# Design review: nanobody variants against a Mucilaginibacter transcriptional repressor

The target is a transcriptional repressor from Mucilaginibacter, or possibly one domain of it.

Target sequence: MNYQTQIHRASKSRLTEKQKEYNRVNDLIVEFINTLTDTKDAEFLWLEITKKGYKMSITSFYSRLKKLVEAGLIIKIHVANNKFVYKSTLY

Starting nanobody, numbered sequentially like the target: QLQLVESGGGLVQAGGSLRLSCTASGRAYLMGWFRQGPGKEREFVALINLRVGKTYYADSVKGRFTISRDNAKNTLYLQMNSLKSEDTAVYYCAASRSPGEMTDSVVYWGKGTRVTVSS

In silico complex, binder last:
Amino acid sequence: MNYQTQIHRASKSRLTEKQKEYNRVNDLIVEFINTLTDTKDAEFLWLEITKKGYKMSITSFYSRLKKLVEAGLIIKIHVANNKFVYKSTLY
Amino acid sequence: QLQLVESGGGLVQAGGSLRLSCTASGRAYLMGWFRQGPGKEREFVALINLRVGKTYYADSVKGRFTISRDNAKNTLYLQMNSLKSEDTAVYYCAASRSPGEMTDSVVYWGKGTRVTVSS
């Protein structure tokens, strides 16, 4: 199950091109995290997504991670000392 | 509210083994164990994703600790082998009704059970 499918089920059926691109980038973030067998913090993930050509502010990236966590597509873990890491639901 | 009751803590010699149990009063998407050693902040130990059965461990416990569950009893276990003095801590069971979040602001906590590893 991907982010675009999750949002389509929960909201209106018609999407604008801007909404489709937003959802597509979120799906790419989930796909990238699903290639990882270990946890990574948000800064690592943000930098890797930027290297792939998907530029966004760190604040926007945190907002996307929050939505992906809420949708259950990735897992956020509080590991220590106000440190948060993210992992795939698949591993 | 989801209630969690831990048991199985105690005093054990280094190199020994101990099994912790946690009984939950209801359903959760994620369950796990955290611990807080003397003078330290609480840290993650192990997680099980109850939907798919996958587990994840902190590096400090990989190969020594095993998280598992008994669905019939709604009970989570932590088998701790090859215990070290640095494993001395209060161990907390944690459960989340959010499928994507094992954080302090979201999880339900048990009261904790003390594990002391003597050298």

All structures and binding effects described here are predicted by computation, and none has been measured.

## 1. Leucine 47 to isoleucine

Mutating the binder's leucine 47 to isoleucine makes predicted binding weaker than in the starting design, which remains the reference. Leu47 rests against target Ile77, whereas the variant has no reliably modelled binding position. Both side chains are hydrophobic and equal in size, so shape is the likely cause: isoleucine branches next to the backbone, where there may be little room.

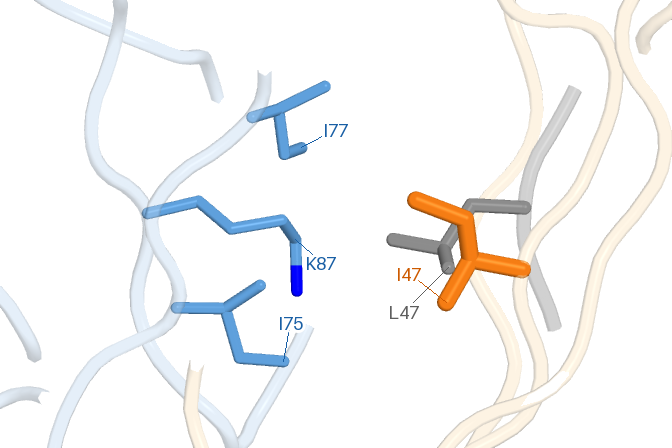
Leucine 47 to isoleucine, with the old side chain in gray, the new one in orange and target Ile75, Ile77 and Lys87 in blue. Each close-up shows one of several predicted models, with close polar atoms joined by dashes; a bond that most other predictions lack is treated as absent in the text.

## 2. Glycine 100 to arginine

Predicted affinity decreases on changing glycine 100 to arginine. In the reference, binder Gly100 forms a backbone-to-backbone hydrogen bond with Lys76, part of a target strand. With arginine the complex becomes uncertain, perhaps because a long, charged side chain hinders the close approach of the backbones. Glycine stays.

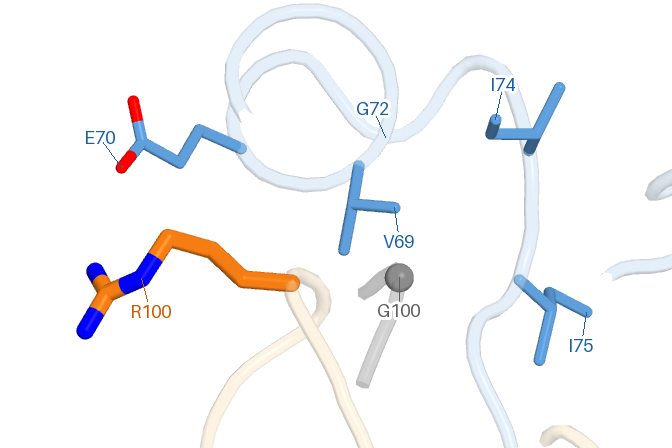
Glycine 100 to arginine, shown with target Val69, Glu70, Gly72, Ile74 and Ile75.

## 3. Glycine 100 to tryptophan

Changing glycine 100 to tryptophan also weakens the modelled interaction, and the reference is unchanged. No dependable complex emerges, so the bond to target Lys76 cannot be assessed. An aromatic side chain fares like a charged one, which points toward bulk or lost backbone freedom as the problem.

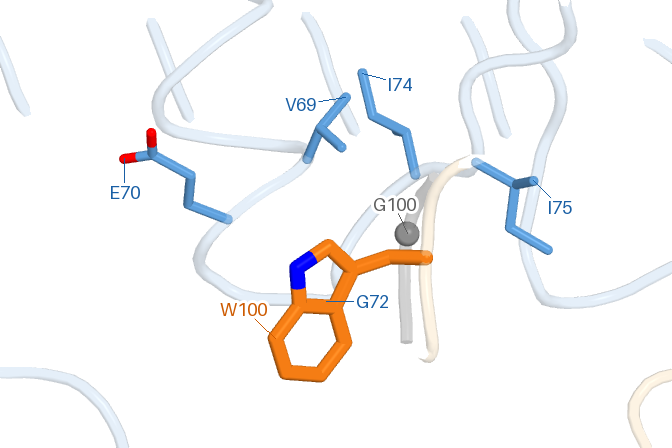
Glycine 100 to tryptophan, shown with target Val69, Glu70, Gly72, Ile74 and Ile75.

## 4. Methionine 102 to histidine

The variant taking methionine 102 to histidine is expected to be a weaker binder and is set aside. Binder Met102 hydrogen bonds through its backbone to the backbones of target Lys76 and His78, while its side chain lies against Ile77 between them. The histidine variant cannot be placed with confidence. A polar ring is plausibly a poor partner for that hydrocarbon surface.

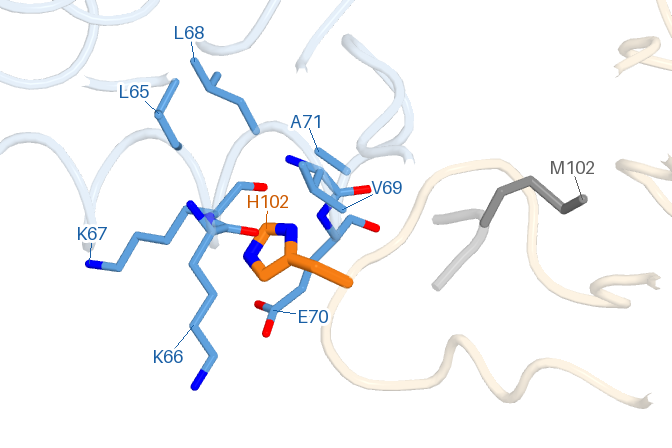
Methionine 102 to histidine, overlaid on the reference pose, with target residues Leu65 through Ala71.

## 5. Methionine 102 to phenylalanine

Mutating methionine 102 to phenylalanine increases predicted affinity, and this variant becomes the reference. Phe102 retains the backbone bonds to target Lys76 and His78 and the packing against Ile77. Since the partners are the same, the gain may come from a better fit. A rigid, nonpolar ring can cover an isoleucine while giving up less freedom of motion than a flexible methionine.

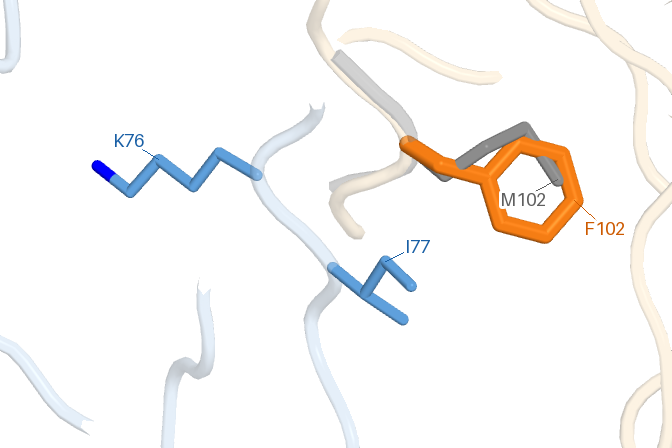
Methionine 102 to phenylalanine, shown with target Lys76 and Ile77.

## 6. Asparagine 49 to serine

Changing asparagine 49 to serine leaves predicted binding about the same. Binder Asn49 only grazes target Ile75 and Thr89, and the shorter serine makes no consistent contact. Elsewhere, binder Lys54 picks up packing against target Leu90. The asparagine appears to contribute little in this background, but serine offers no advantage and is not carried forward.

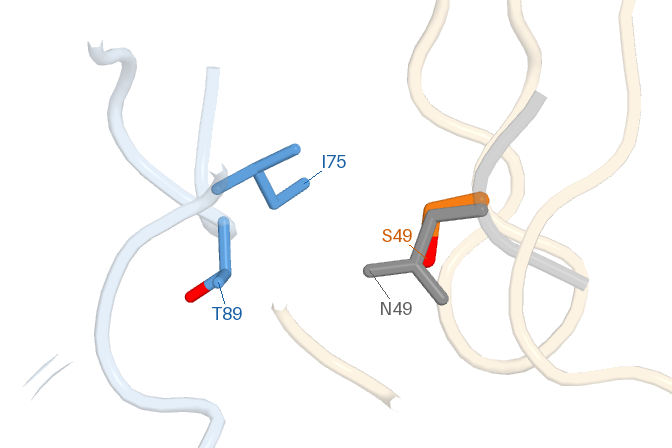
Asparagine 49 to serine, shown with target Ile75 and Thr89.

## 7. Glycine 100 to phenylalanine

The modelled interaction gets much weaker on mutating glycine 100 to phenylalanine, so glycine is kept. The reference has the Gly100 backbone bond to target Lys76, while the variant has no trustworthy bound arrangement. The ring that suits position 102 probably has no comparable space here.

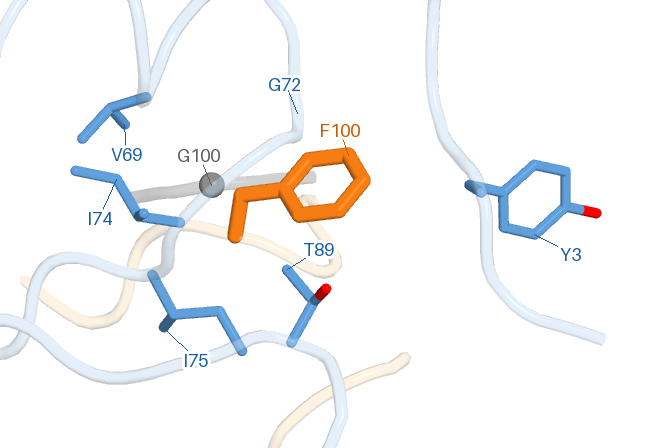
Glycine 100 to phenylalanine, shown with target Tyr3, Val69, Gly72, Ile74, Ile75 and Thr89.

## 8. Tyrosine 56 to arginine

Mutating tyrosine 56 to arginine sharply decreases predicted affinity, and the reference stands. Binder Tyr56 lies against target Lys87 in the reference; in the starting design it also contacts target Ile77 and hydrogen bonds to Thr39. The arginine variant's placement is uncertain. An aromatic ring can pack along the hydrocarbon stem of a lysine, whereas arginine would bring like charges together. Either the lost ring or the added charge could be responsible.

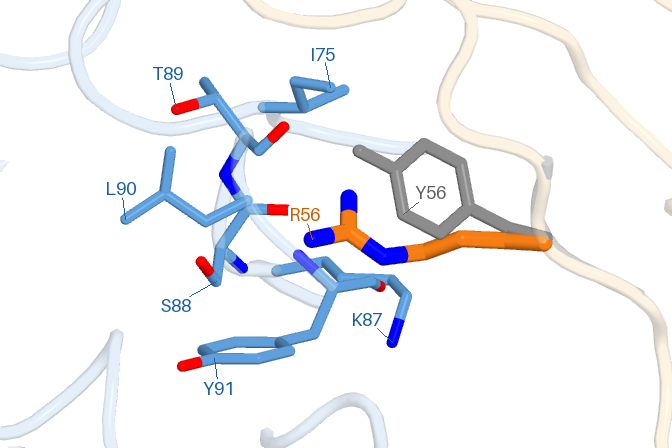
Tyrosine 56 to arginine, overlaid on the reference pose, with target Ile75 and Lys87 through Tyr91.

## 9. Glutamate 101 to lysine

With the mutation of glutamate 101 to lysine, predicted binding is far weaker, and glutamate stays. Binder Glu101 makes only glancing contact with target Val69 and Lys76, yet the variant yields no convincing complex. Such light contacts do not explain so large an effect. Repulsion from target Lys76 is one possibility, and a change in the binder loop's shape is another.

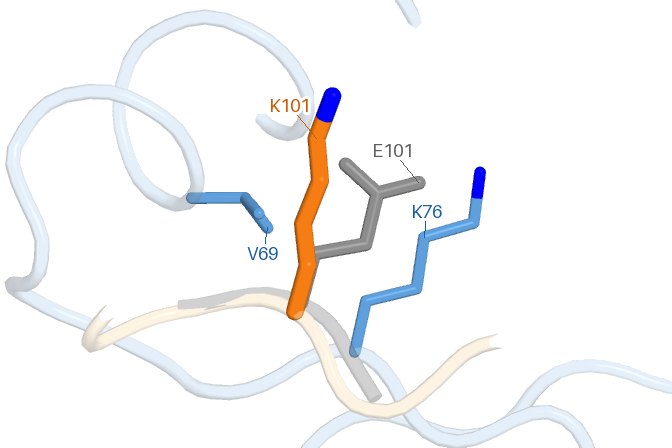
Glutamate 101 to lysine, shown with target Val69 and Lys76.

## 10. Phenylalanine 102 to asparagine

Changing phenylalanine 102 to asparagine is expected to give a much weaker binder, so the mutation is dropped. Phe102 covers target Ile77 and pairs with the backbone on either side of it, but the variant has no well-defined position on the target. Asparagine could in principle make the same backbone bonds, which suggests that they need the support of hydrophobic packing.

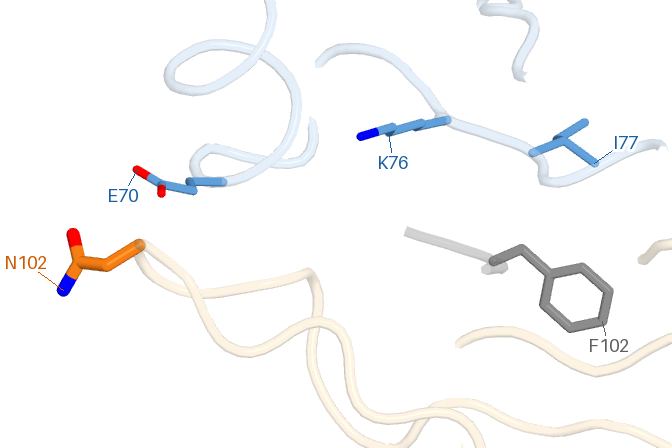
Phenylalanine 102 to asparagine, overlaid on the reference pose, with target Glu70, Lys76 and Ile77.

## 11. Phenylalanine 102 to tyrosine

Predicted affinity decreases steeply on taking phenylalanine 102 to tyrosine. Only a hydroxyl group is added, yet the arrangement along target Lys76, Ile77 and His78 is no longer reliably recovered. The hydroxyl may lack room, or be buried without a hydrogen-bond partner. Together with histidine and asparagine, this suggests a site that tolerates polar groups poorly, even on an aromatic ring. Phe102 is retained.

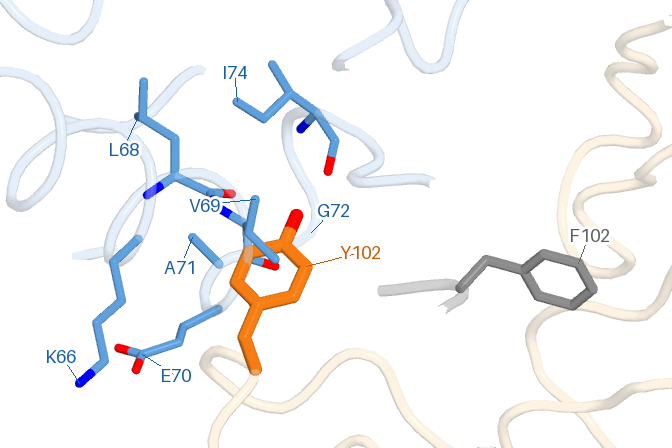
Phenylalanine 102 to tyrosine, overlaid on the reference pose, with target Lys66, Leu68 through Gly72, and Ile74.

## 12. Glycine 100 to isoleucine

Mutating glycine 100 to isoleucine makes the modelled interaction much weaker and leaves the reference in place. Where Gly100 bonds to the backbone of target Lys76, the variant is too uncertain for contacts to be assigned. Isoleucine adds bulk and restricts backbone angles, and either could disturb the pairing.

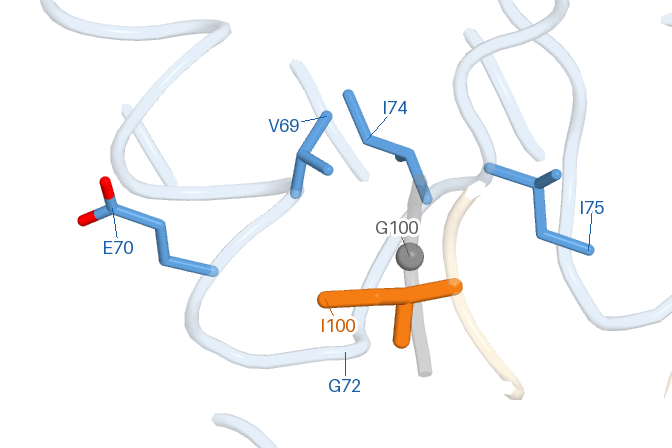
Glycine 100 to isoleucine, shown with target Val69, Glu70, Gly72, Ile74 and Ile75.

## 13. Valine 107 to leucine

On changing valine 107 to leucine, predicted binding is much stronger. The variant becomes the reference, carrying both Phe102 and Leu107. Neither valine nor leucine makes lasting contact with the target here, although binder Lys54 gains packing against target Tyr91. That alone hardly explains the size of the gain. Leucine may act within the nanobody, helping to hold the preceding loop in its binding shape.

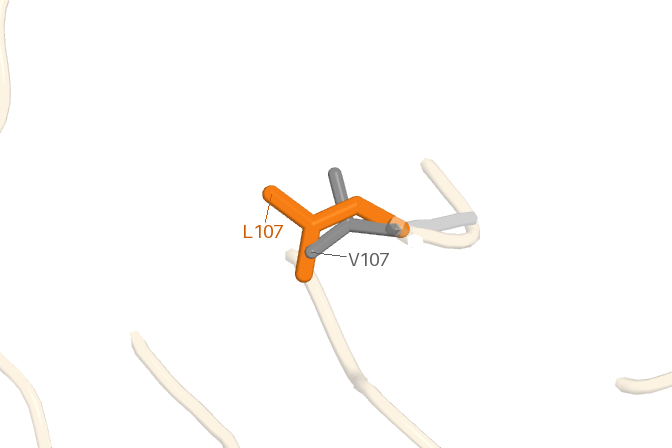
Valine 107 to leucine, with no target residue near enough to be drawn.

## 14. Leucine 47 to methionine

Predicted affinity is essentially unchanged by mutating leucine 47 to methionine, so the reference keeps leucine. Met47 preserves the contact with target Ile77 and also reaches Ile75, while binder Glu41 gains a hydrogen bond to target Asn81. The added contacts bring no clear benefit. Like leucine and unlike isoleucine, methionine is unbranched next to the backbone, which may be why it is tolerated.

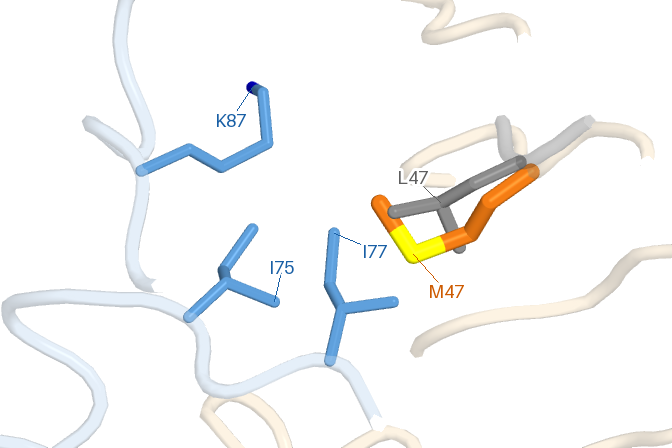
Leucine 47 to methionine, shown with target Ile75, Ile77 and Lys87.

## 15. Glycine 100 to leucine

The variant taking glycine 100 to leucine is expected to be a far weaker binder and is not kept. The reference's backbone pairing with target Lys76 again gives way to an unresolved complex. Leucine fares as poorly as isoleucine, so moving the branch point does not help. The position seems to need glycine's small size or flexibility, although all the replacements tested are fairly large.

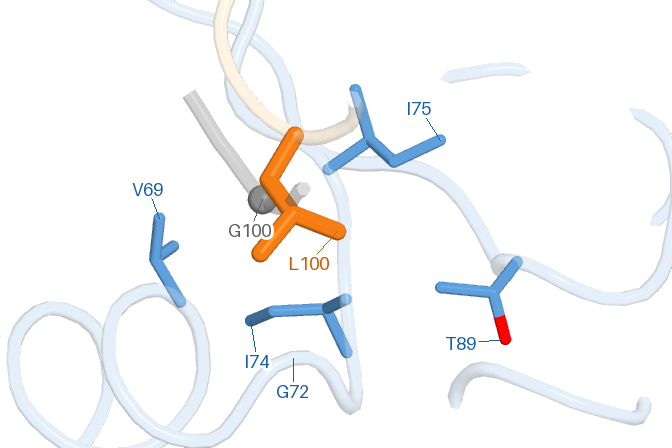
Glycine 100 to leucine, shown with target Val69, Gly72, Ile74, Ile75 and Thr89.

## 16. Phenylalanine 102 to methionine

Returning phenylalanine 102 to methionine, now alongside Leu107, decreases predicted affinity. Met102 still bonds to the backbones of target Lys76 and His78 and touches Ile77, but binder Asp104 loses its hydrogen bond and packing with target His78. The ring may therefore help position the neighbouring stretch of loop. Phenylalanine is favored with either valine or leucine at 107, and it stays.

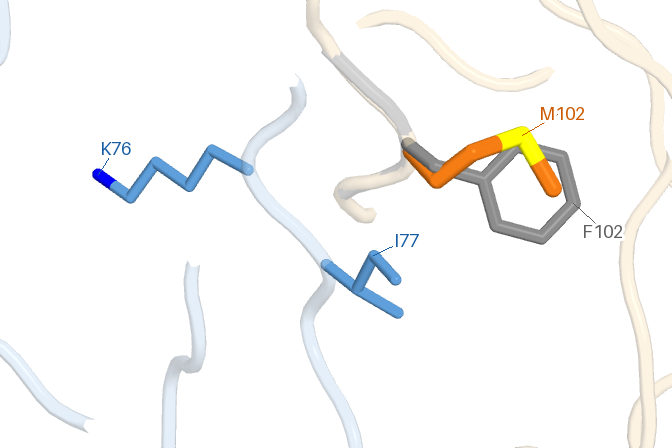
Phenylalanine 102 to methionine, shown with target Lys76 and Ile77.

## 17. Tyrosine 29 to asparagine

Mutating tyrosine 29 to asparagine makes the modelled interaction stronger, and Asn29 joins Phe102 and Leu107 in the reference. Neither residue at position 29 consistently touches the target. The contacts change elsewhere: binder Asn49 settles against target Ile75, and binder Lys54 against target Leu90. The effect is presumably indirect, perhaps because removing a bulky ring lets nearby binder loops adjust.

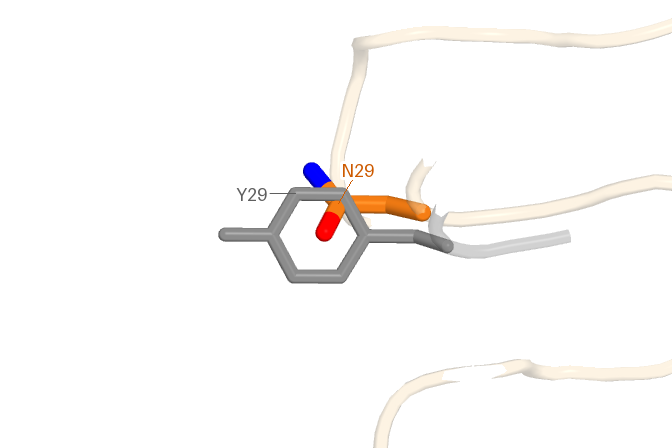
Tyrosine 29 to asparagine, with no target residue near enough to be drawn.

## 18. Glutamate 101 to methionine

Predicted binding is much weaker after changing glutamate 101 to methionine, so the reference holds. Binder Glu101 now packs against target Val69, which might seem to invite a hydrophobic residue, yet the variant finds no credible binding position. Since both neutral methionine and positive lysine do badly, repulsion alone is an insufficient explanation. The carboxylate itself may matter, through attraction to target Lys76 or through shaping the binder loop.

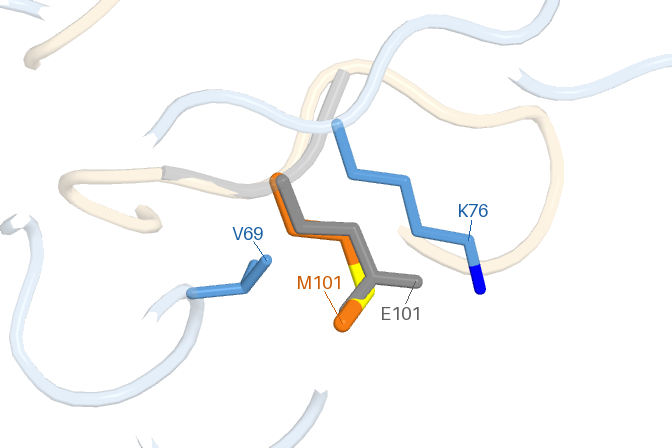
Glutamate 101 to methionine, shown with target Val69 and Lys76.

## 19. Leucine 30 to methionine

Changing leucine 30 to methionine leaves the modelled interaction about as strong as before, and leucine is retained. Both side chains lie against target Ile75, though binder Asn49 loses its own packing there in the variant. Either hydrophobic residue appears able to cover this spot.

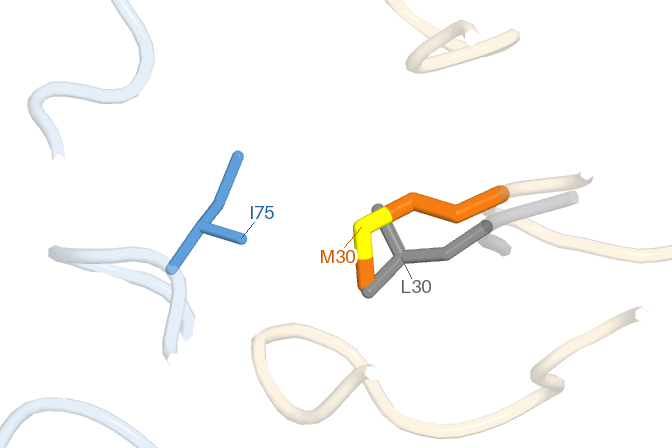
Leucine 30 to methionine, shown with target Ile75.

## The final design

The best design in the series is variant 17, which combines tyrosine 29 to asparagine, methionine 102 to phenylalanine and valine 107 to leucine. Its predicted binding is far stronger than that of the starting design, and its interface is modelled with confidence.

Final sequence: QLQLVESGGGLVQAGGSLRLSCTASGRANLMGWFRQGPGKEREFVALINLRVGKTYYADSVKGRFTISRDNAKNTLYLQMNSLKSEDTAVYYCAASRSPGEFTDSVLYWGKGTRVTVSS

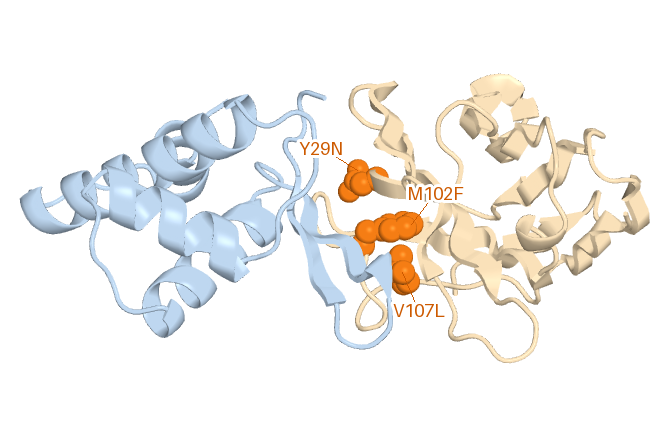
The whole final complex, with the target in pale blue, the binder in pale orange and the mutated side chains Asn29, Phe102 and Leu107 as orange spheres.

## What this target wants from a binder

The predictions favor a binder loop that pairs its backbone with the target strand at Lys76 and His78 while covering Ile77. In that loop they favor glycine at 100, glutamate at 101 and a nonpolar side chain at 102, with phenylalanine ahead of methionine. On either side, binder Pro99 meets target Gly72, binder Thr103 rests on target Lys76, His78 and Phe84, and binder Asp104 hydrogen bonds to target His78. These flanking positions are untested by mutation.

Around the loop, the models favor hydrophobic cover for target Ile75 and Ile77, with leucine or methionine serving at binder positions 30 and 47. Tyrosine suits position 56, where in the final design it packs against target Thr39, Ile77 and Lys87 and hydrogen bonds to Asp38 and Thr39. Binder Phe44, also untested, extends the cover to target Val79 and bonds to its backbone. Position 49 accepts asparagine or serine. Residues without steady target contact deserve attention too, since binder Leu107 and Asn29 each increase predicted affinity.

The predictions argue against bulky side chains at binder position 100, polar ones at 102, replacing the glutamate at 101 with lysine or methionine, arginine at 56 and isoleucine at 47.